# Redesigning a minibinder for a bacterial four helix bundle protein

The target is a four helix bundle protein from bacteria.

Target sequence: MTLPNTPEAKVIRNQITKSGTSVEANYREGNRARSKADFKNKIKICESEASETQYWLEVIVEANWLSREKVKPEHGECSELRAIFTSIGKKF

Starting binder: QPRFSLFFRLRMRARLADMALDMAEAGVPFDEIGEIMDRKNERVDRAESREEADALLDRYERELQ

Co-folded model of the target and the binder:
Amino acid sequence: MTLPNTPEAKVIRNQITKSGTSVEANYREGNRARSKADFKNKIKICESEASETQYWLEVIVEANWLSREKVKPEHGECSELRAIFTSIGKKF
Amino acid sequence: QPRFSLFFRLRMRARLADMALDMAEAGVPFDEIGEIMDRKNERVDRAESREEADALLDRYERELQ
């Protein structure tokens, strides 16, 4: 996924990287959970960060930086992530 | 260096997290779950293709049934 080389686009690219890597970091912390409550808290953060990542993809389309078709694969991955994390969070 | 894109890795982590919850609901001790998930994450990360990684995850999900 390639964005324009502008200050505005760079901010959005950086935000996606931050929120996406935060999902991974919090998943790793969840693997060290010692209780269901601890695990649930980490998964809720993963869900929130996945939602933030998807929001930034929507911003990219609204800004006309990429077409909906070009963003659709990544947006779909975020939707799947959110659904799984939401399902896990509801099981507690 | 990650072999897979960020989004693909995160989807694999979400599938593994769902399995970890299933084991916890079945009464598996959390320290044991952590060790199992570490091994599965390492194996999936060594997969040479998305198809191999998906096949591994499909197998792991079946094993919990």
């Amino acid at each position: 996924m390639t964005l324009p080389n502008t200050p505005e686009a760079k901010v959005i690219r950086n935000q996606i990287t931050k929120s996406g890597t935060s999902v991974e970091a919090n998943y790793r912390e969840g693997n060290r959970a010692r209780s269901k409550a601890d695990f649930k808290n980490k998964i809720k953060i993963c869900e929130s960060e996945a939602s933030e990542t998807q929001y930034w993809l929507e911003v990219i389309v609204e800004a006309n930086w990429l077409s909906r078709e070009k963003v659709k694969p990544e947006h779909g991955e975020c939707s799947e992530l959110r659904a799984i994390f939401t399902s896990i969070g509801k099981k507690f | 260096q990650p072999r897979f894109s960020l989004f693909f890795r995160l989807r694999m982590r979400a599938r593994l997290a769902d399995m970890a919850l299933d084991m916890a609901e079945a009464g598996v001790p959390f320290d044991e779950i952590g060790e199992i998930m570490d091994r599965k994450n390492e194996r999936v990360d060594r997969a040479e293709s998305r198809e191999e990684a998906d096949a591994l995850l499909d197998r792991y999900e079946r094993e919990l049934q």

Every structure here is predicted, and every verdict on binding is computed from those structures rather than measured.

## R13K

Hypothetically, would R13K make this design worse or better at binding the target?

Result: Worse, by prediction. The binder's Arg13, on its first helix, lies against the target's Glu24 and Tyr27 and forms a salt bridge with Glu24. Lysine keeps the charge but lacks arginine's broad, flat tip, which may matter here. The candidate cannot be placed reliably on the target, so its contacts are unknown.

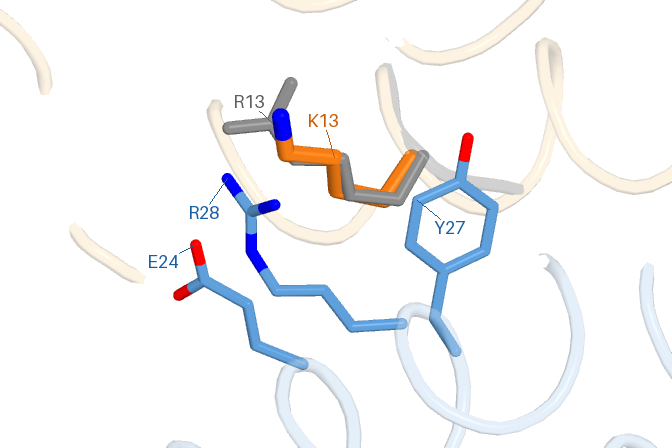
R13K near Glu24, Tyr27 and Arg28, with the old side chain in gray, the new one in orange and these target residues in blue. The close-ups each come from a single predicted structure, whose polar contacts are dashed; the text follows the consensus of the predictions, so the two can differ.

## A14I

For binding to the target, is A14I an upgrade or a downgrade?

Result: A predicted downgrade. The binder's Ala14 nestles against the target's Ile84 and Phe85. Isoleucine suits their hydrophobic chemistry, but its branched side chain may be too large for the space. With no dependable model of the bound candidate, crowding remains an inference.

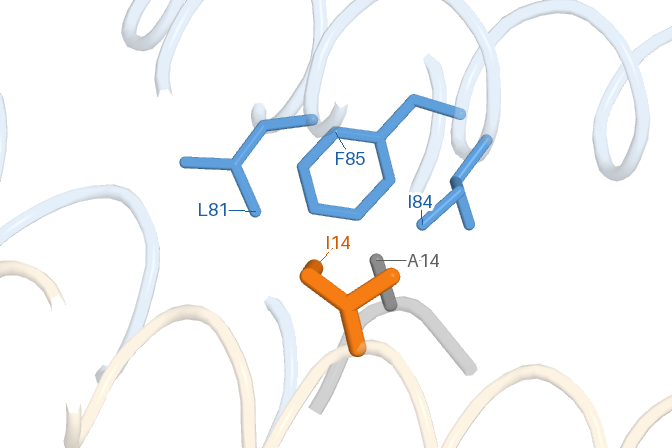
A14I beside the target's Leu81, Ile84 and Phe85.

## R11Q

Is R11Q tolerated without loss of affinity?

Result: No, predicted affinity falls. The binder's Arg11 forms salt bridges with the target's Glu77 and Glu80, which neutral glutamine cannot do. The starting design may depend on that attraction, although the candidate's position on the target is too uncertain to tell. The starting design remains the parent, the best so far and the base for the next substitution.

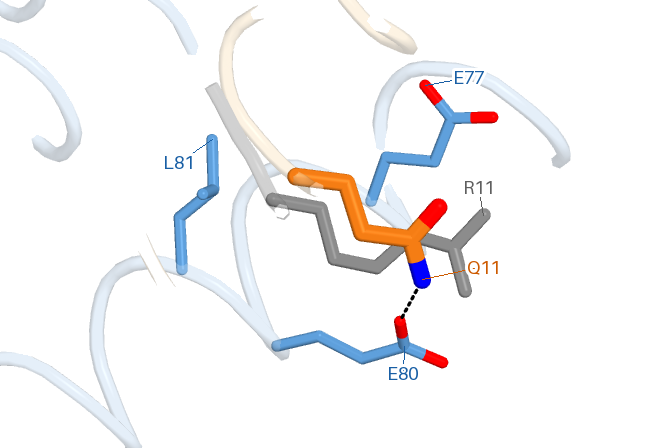
R11Q near the target's Glu77, Glu80 and Leu81.

## L21S

Is the L21S candidate a weaker or stronger partner for the target?

Result: Much stronger, the prediction suggests. The binder's Leu21 touches the target's Phe39, Ile88 and Lys91. Serine still reaches Phe39 and Ile88, and it hydrogen bonds to Lys91.

Elsewhere, the binder's Leu16 now meets the target's Tyr27, and its Ala24 meets the target's Phe92. Binder Glu25 gives up a salt bridge with target Lys36 and rests against Lys91. A smaller, polar residue at position 21 may let the whole helix settle more snugly. L21S is carried forward.

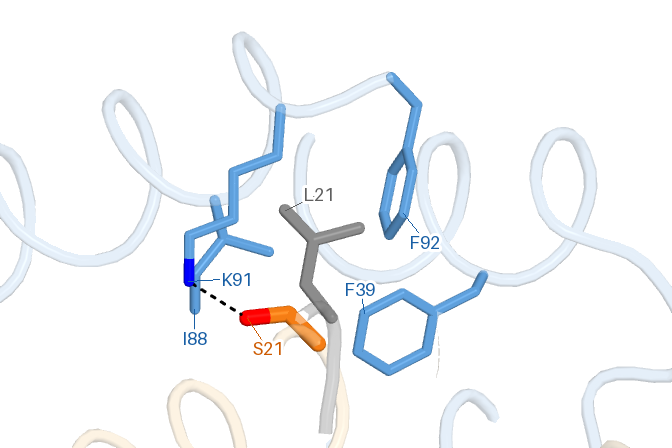
L21S among the target's Phe39, Ile88, Lys91 and Phe92.

## L6Q+L10F+R11E

Is this binder improved by L6Q+L10F+R11E?

Result: It appears not; modelled binding worsens sharply. The binder's Gln6 stays by target Gly20 and adds contact with Ile16, including a hydrogen bond to its backbone. Binder Phe10 reaches target Thr53 but loses leucine's contact with Glu24.

At binder position 11, salt bridges with the target's Glu77 and Glu80 give way to a negative charge near Glu77. Repulsion is a plausible cause, but the three substitutions cannot be judged separately. The parent stays.

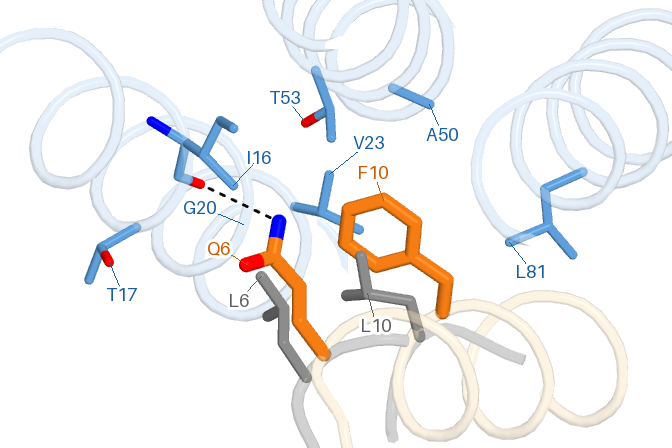
L10F and L6Q with target residues including Ile16, Gly20, Val23, Thr53 and Leu81.

## L6M

Is the L6M candidate likely to gain or lose affinity?

Result: It is predicted to gain affinity. The binder's Leu6 touches the target's Gly20, while methionine covers both Gly20 and Ile16. Its longer, flexible side chain probably extends the hydrophobic contact. The gain comes despite a lost salt bridge between binder Arg9 and target Glu24, and the parent now carries L6M+L21S.

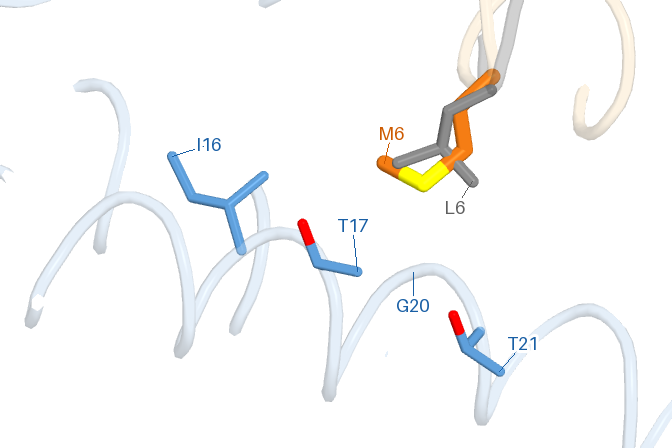
L6M beside the target's Ile16, Thr17, Gly20 and Thr21.

## R13A

Would R13A make this design worse or better at binding?

Result: Far worse, as computed. Alanine still touches the target's Tyr27 but loses arginine's packing and salt bridge with Glu24. Binder Arg9 pairs with Glu24 instead, while binder Phe7 and Arg11 lose contact with target Glu77 and Glu80, respectively.

Removing the positive charge near the target's Arg28 evidently does not compensate. Position 13 seems to need enough bulk to span Glu24 and Tyr27, and the parent keeps arginine.

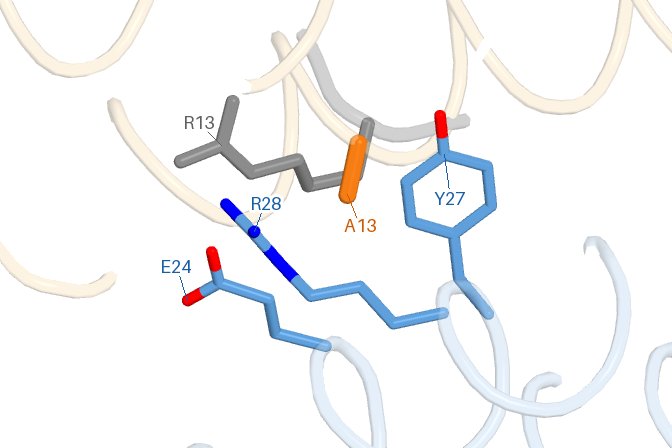
R13A facing the target's Glu24, Tyr27 and Arg28.

## F7T+R11L+A24I

Is F7T+R11L+A24I an upgrade or a downgrade for binding?

Result: An upgrade, by prediction. The binder's Thr7 gives up phenylalanine's reach to target Thr53 and Leu57, but stays against Glu74 and Cys78 and hydrogen bonds to Glu77. Binder Ser5 and the backbone of binder Phe8 also gain hydrogen bonds to Glu77.

The binder's Leu11 loses arginine's salt bridges and lies against target Glu80 and Leu81, while Leu81 trades contact with binder Leu10 for Ala14. Where binder Ala24 only grazes target Lys36, isoleucine engages Lys36, Phe39 and Phe92.

The new hydrogen bonds and hydrophobic contacts may together outweigh the lost charge pairs, though no single substitution can take the credit. All three join the parent.

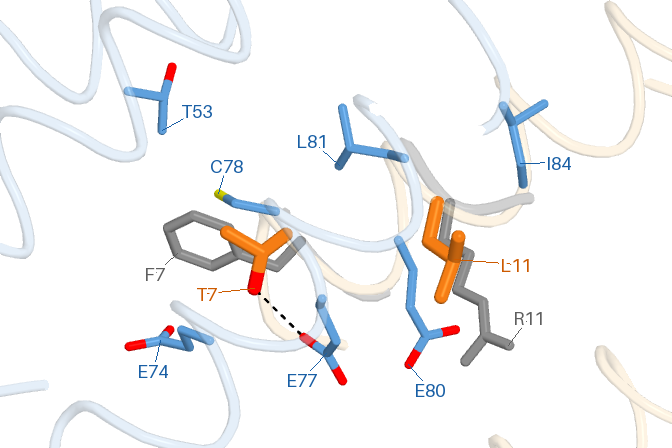
F7T and R11L with target residues including Thr53, Glu74, Glu77, Cys78, Glu80 and Leu81.

## R13F+D18Y+L57V

Is R13F+D18Y+L57V tolerated without loss of affinity?

Result: Yes, with predicted affinity about unchanged. The binder's Phe13 covers target Glu24 and Tyr27 without a salt bridge, suggesting that a broad side chain can serve even when uncharged. Binder Tyr18 trades a salt bridge with target Lys91 for wider packing, and binder Glu25 pairs with that lysine instead. Position 57, on the binder's third helix, makes no lasting target contact either way. The parent is retained.

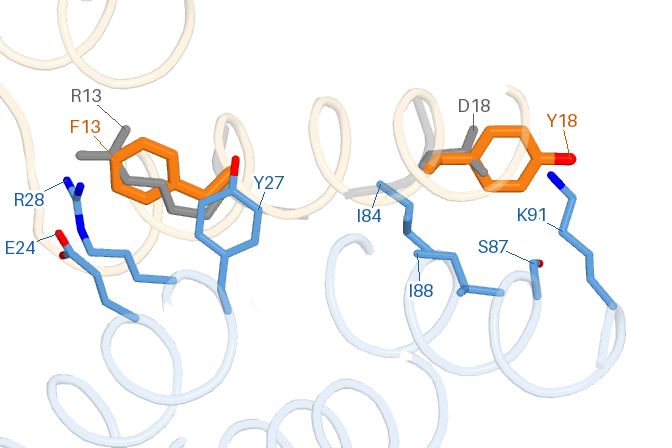
D18Y and R13F with target residues including Glu24, Tyr27, Ile84, Ile88 and Lys91.

## F30L

Does F30L make a weaker or stronger partner for the target?

Result: Apparently neither, in the prediction. Phe30, on the binder's second helix, lies along the target from Ala33 to Lys36, a stretch that is mostly loop. Leucine touches only Arg34 and Ser35, so the ring's extra coverage seems dispensable. The parent keeps Phe30.

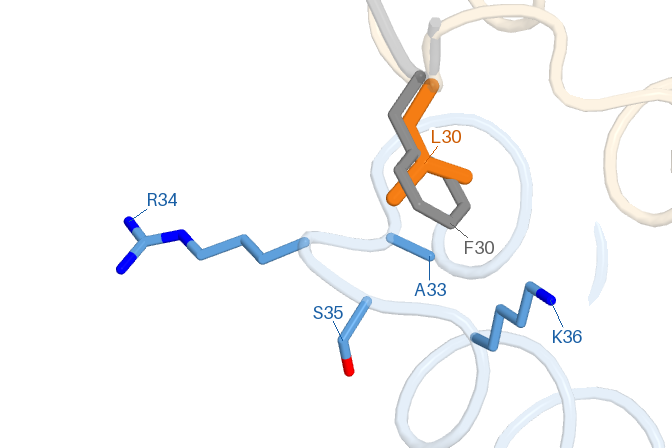
F30L alongside the target's Ala33, Arg34, Ser35 and Lys36.

## E42D

Is this binder improved by E42D?

Result: It appears not; computed binding hardly changes. The substitution shortens a side chain on the binder's second helix and preserves its charge. Neither version has a persistent contact with the target, which probably explains the outcome. It is not carried forward.

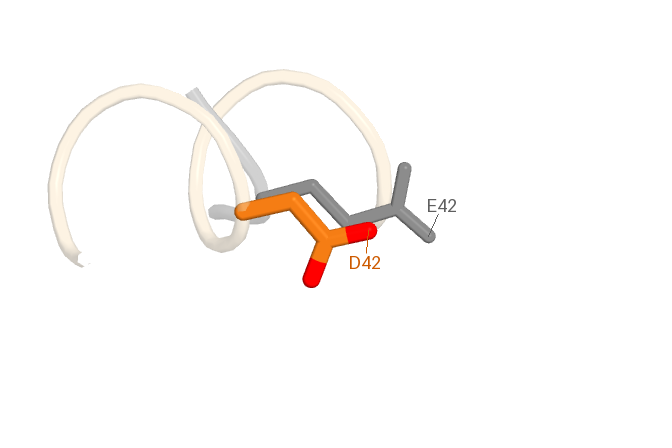
E42D on the binder, with no target residue close enough to be drawn.

## R13F+A14G+N41S

Is R13F+A14G+N41S likely to gain or lose affinity?

Result: Likely neither; affinity is expected to hold. The binder's Phe13 again spans target Glu24 and Tyr27 without the salt bridge. Binder Gly14 only brushes target Leu81, Ile84 and Phe85, and binder Ser41 keeps asparagine's hydrogen bond to Tyr27 but loses its packing.

Nearby, binder Leu10 shifts from target Glu24 to Leu81, perhaps making up for the missing alanine methyl group. The parent is unchanged.

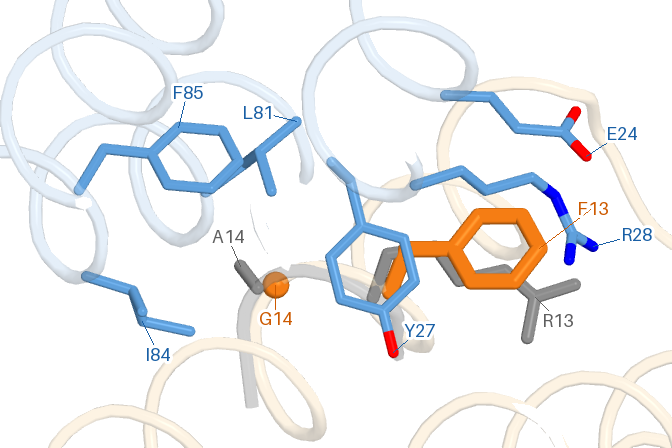
R13F and A14G near the target's Glu24, Tyr27, Arg28, Leu81, Ile84 and Phe85.

## A14G

Would A14G alone make binding worse or better?

Result: Neither, according to the prediction. Glycine loses most of alanine's contact with the target's Leu81, Ile84 and Phe85, and binder Ser5 loses its hydrogen bond to target Glu77. Meanwhile, binder Leu10 and Leu11 gain contacts with Leu81 and Glu77, respectively. Given isoleucine's result in the starting design, this site seems to accept shrinking more readily than growth. Ala14 stays.

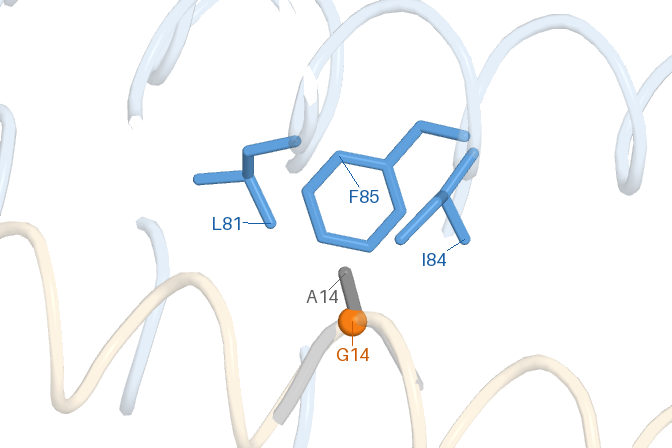
A14G opposite the target's Leu81, Ile84 and Phe85.

## D18Y

Is D18Y by itself an upgrade or a downgrade?

Result: Neither; a sideways move in predicted binding. The binder's Asp18 touches target Ile88 and forms a salt bridge with Lys91. Tyrosine spreads across the target's Ile84, Ile88 and Lys91, while binder Glu25 picks up a salt bridge with the lysine. The gains and loss may roughly cancel, and the parent keeps Asp18.

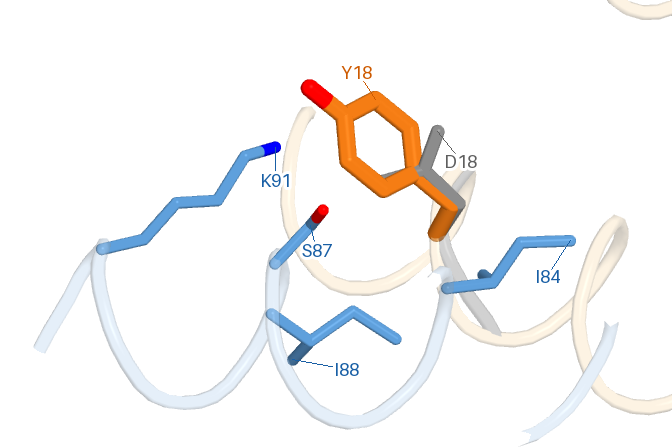
D18Y beside the target's Ile84, Ser87, Ile88 and Lys91.

## N41S

Is N41S alone tolerated without loss of affinity?

Result: Yes, modelled affinity stays about level. The binder's Asn41 rests against target Tyr27 and Arg28 and hydrogen bonds to Tyr27. Serine preserves only the hydrogen bond, and binder Asp45 loses its salt bridge with Arg28. Those contacts with Arg28 therefore seem to contribute little. The parent stands.

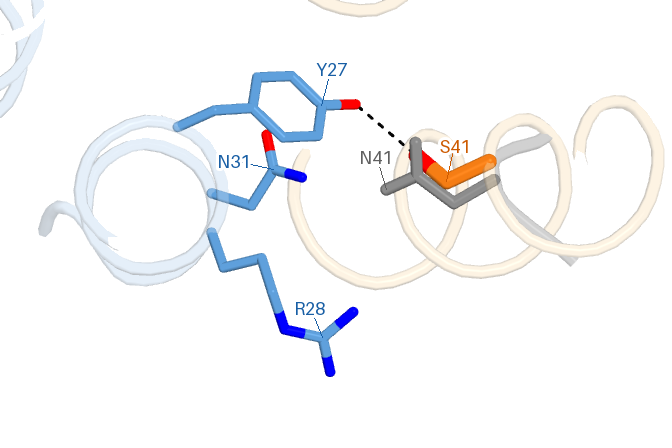
N41S near the target's Tyr27, Arg28 and Asn31.

## L11R+D22S+N41M

Is the L11R+D22S+N41M candidate a weaker or stronger partner?

Result: Apparently neither, as modelled. The binder's restored Arg11 forms a salt bridge with target Glu80 but lacks leucine's contact with Leu81. Binder Ser22 loses aspartate's salt bridge with target Lys91, and binder Glu25 again steps in.

Binder Met41 lies against target Tyr27 and Arg28 without a hydrogen bond. These exchanges, with other shifts nearby, may offset one another or may each matter little. None is kept.

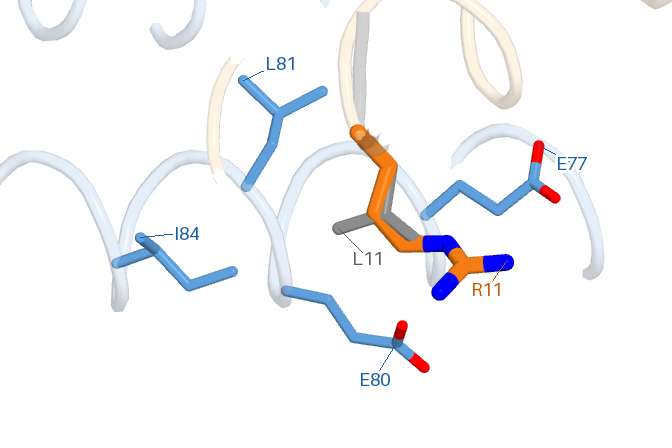
L11R among the target's Glu77, Glu80, Leu81 and Ile84.

## R13F+D18Y+N41S

Does R13F+D18Y+N41S improve this binder?

Result: It appears not; predicted binding is much the same. The binder's positions 13, 18 and 45 lose their salt bridges with target Glu24, Lys91 and Arg28, respectively. The new aromatic rings still cover the target, however, while binder Ser41 hydrogen bonds to target Tyr27 and binder Glu25 pairs with Lys91. Surface coverage may count for as much as these particular charge pairs. The parent remains in place.

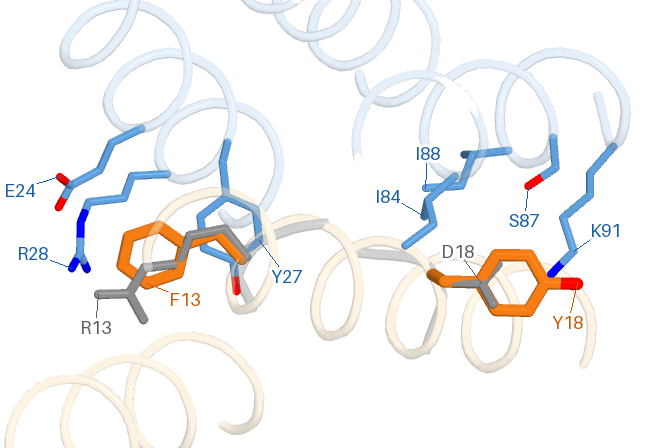
D18Y and R13F facing target residues including Glu24, Tyr27, Arg28, Ile88 and Lys91.

## N41D

Is the N41D candidate likely to gain or lose affinity?

Result: Likely neither; computed affinity holds. The binder's Asp41 keeps the hydrogen bond to target Tyr27, adds another to Asn31 and forms a salt bridge with Arg28. The added contacts do not explain the flat outcome, though the cost of stripping water from a charged group often offsets such gains. Asn41 is retained.

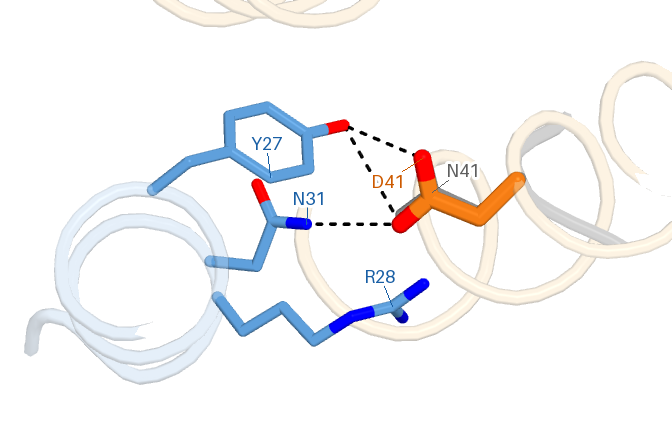
N41D beside the target's Tyr27, Arg28 and Asn31.

## L10P+R13Q+D18L

Hypothetically, would L10P+R13Q+D18L make binding worse or better?

Result: Much worse, by prediction. The binder's Leu10 covers target Gly20, Val23 and Glu24, whereas proline touches only Leu81. Binder Gln13 and Leu18 preserve their packing but lose the salt bridges with target Glu24 and Lys91.

Binder Thr7 also loses contact with target Glu74 and Cys78, and binder Phe8 loses its backbone hydrogen bond to Glu77. Proline cannot donate a helical hydrogen bond and may distort this end of the helix, but its effect is not isolated. The candidate is set aside.

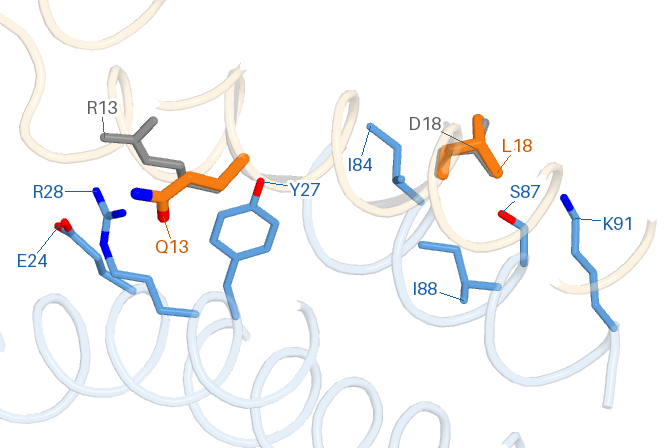
R13Q and D18L with target residues including Glu24, Tyr27, Ile88 and Lys91.

## The best design: L6M+F7T+R11L+L21S+A24I

This design is predicted to bind far better than the starting one, and its interface is modelled with confidence. All five substitutions lie on the binder's first helix.

Final sequence: QPRFSMTFRLLMRARLADMASDMIEAGVPFDEIGEIMDRKNERVDRAESREEADALLDRYERELQ

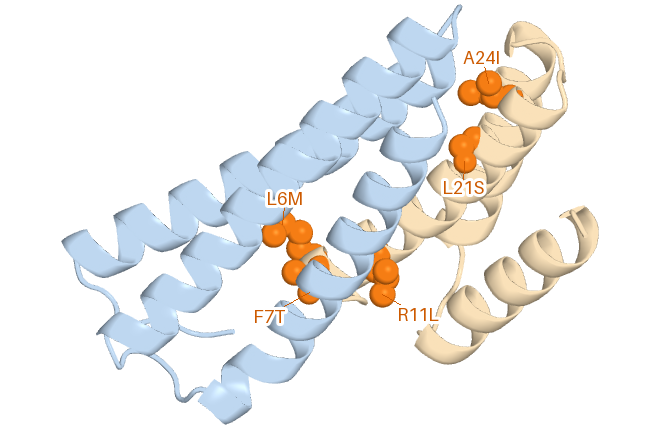
The final complex, with the target in pale blue, the binder in pale orange and side chains that differ from the start as orange spheres.

## What this target wants from a binder

The predictions favor an interface carried by the binder's first helix. The clearest preferences are a small, polar serine at position 21, beside target Phe39, Ile88 and Lys91, and a long, hydrophobic methionine at position 6, reaching target Ile16. Binder Thr7, Leu11 and Ile24 are favored as a group, offering a hydrogen bond to target Glu77 and hydrophobic contact with Leu81, Phe39 and Phe92.

Binder position 13 appears to need a broad side chain across target Glu24 and Tyr27: arginine serves, as does phenylalanine in the combinations tried. Position 14 seems best kept small, and leucine is the safest choice at 10. The substitutions tried alone at binder positions 18, 30, 41 and 42 make little predicted difference.

The predictions disfavor alanine or lysine at binder position 13 and, at least in the starting design, isoleucine at 14 and glutamine at 11. Proline or phenylalanine at 10 and a negative charge at 11, facing the target's glutamates, also deserve caution, although that evidence comes only from combined substitutions.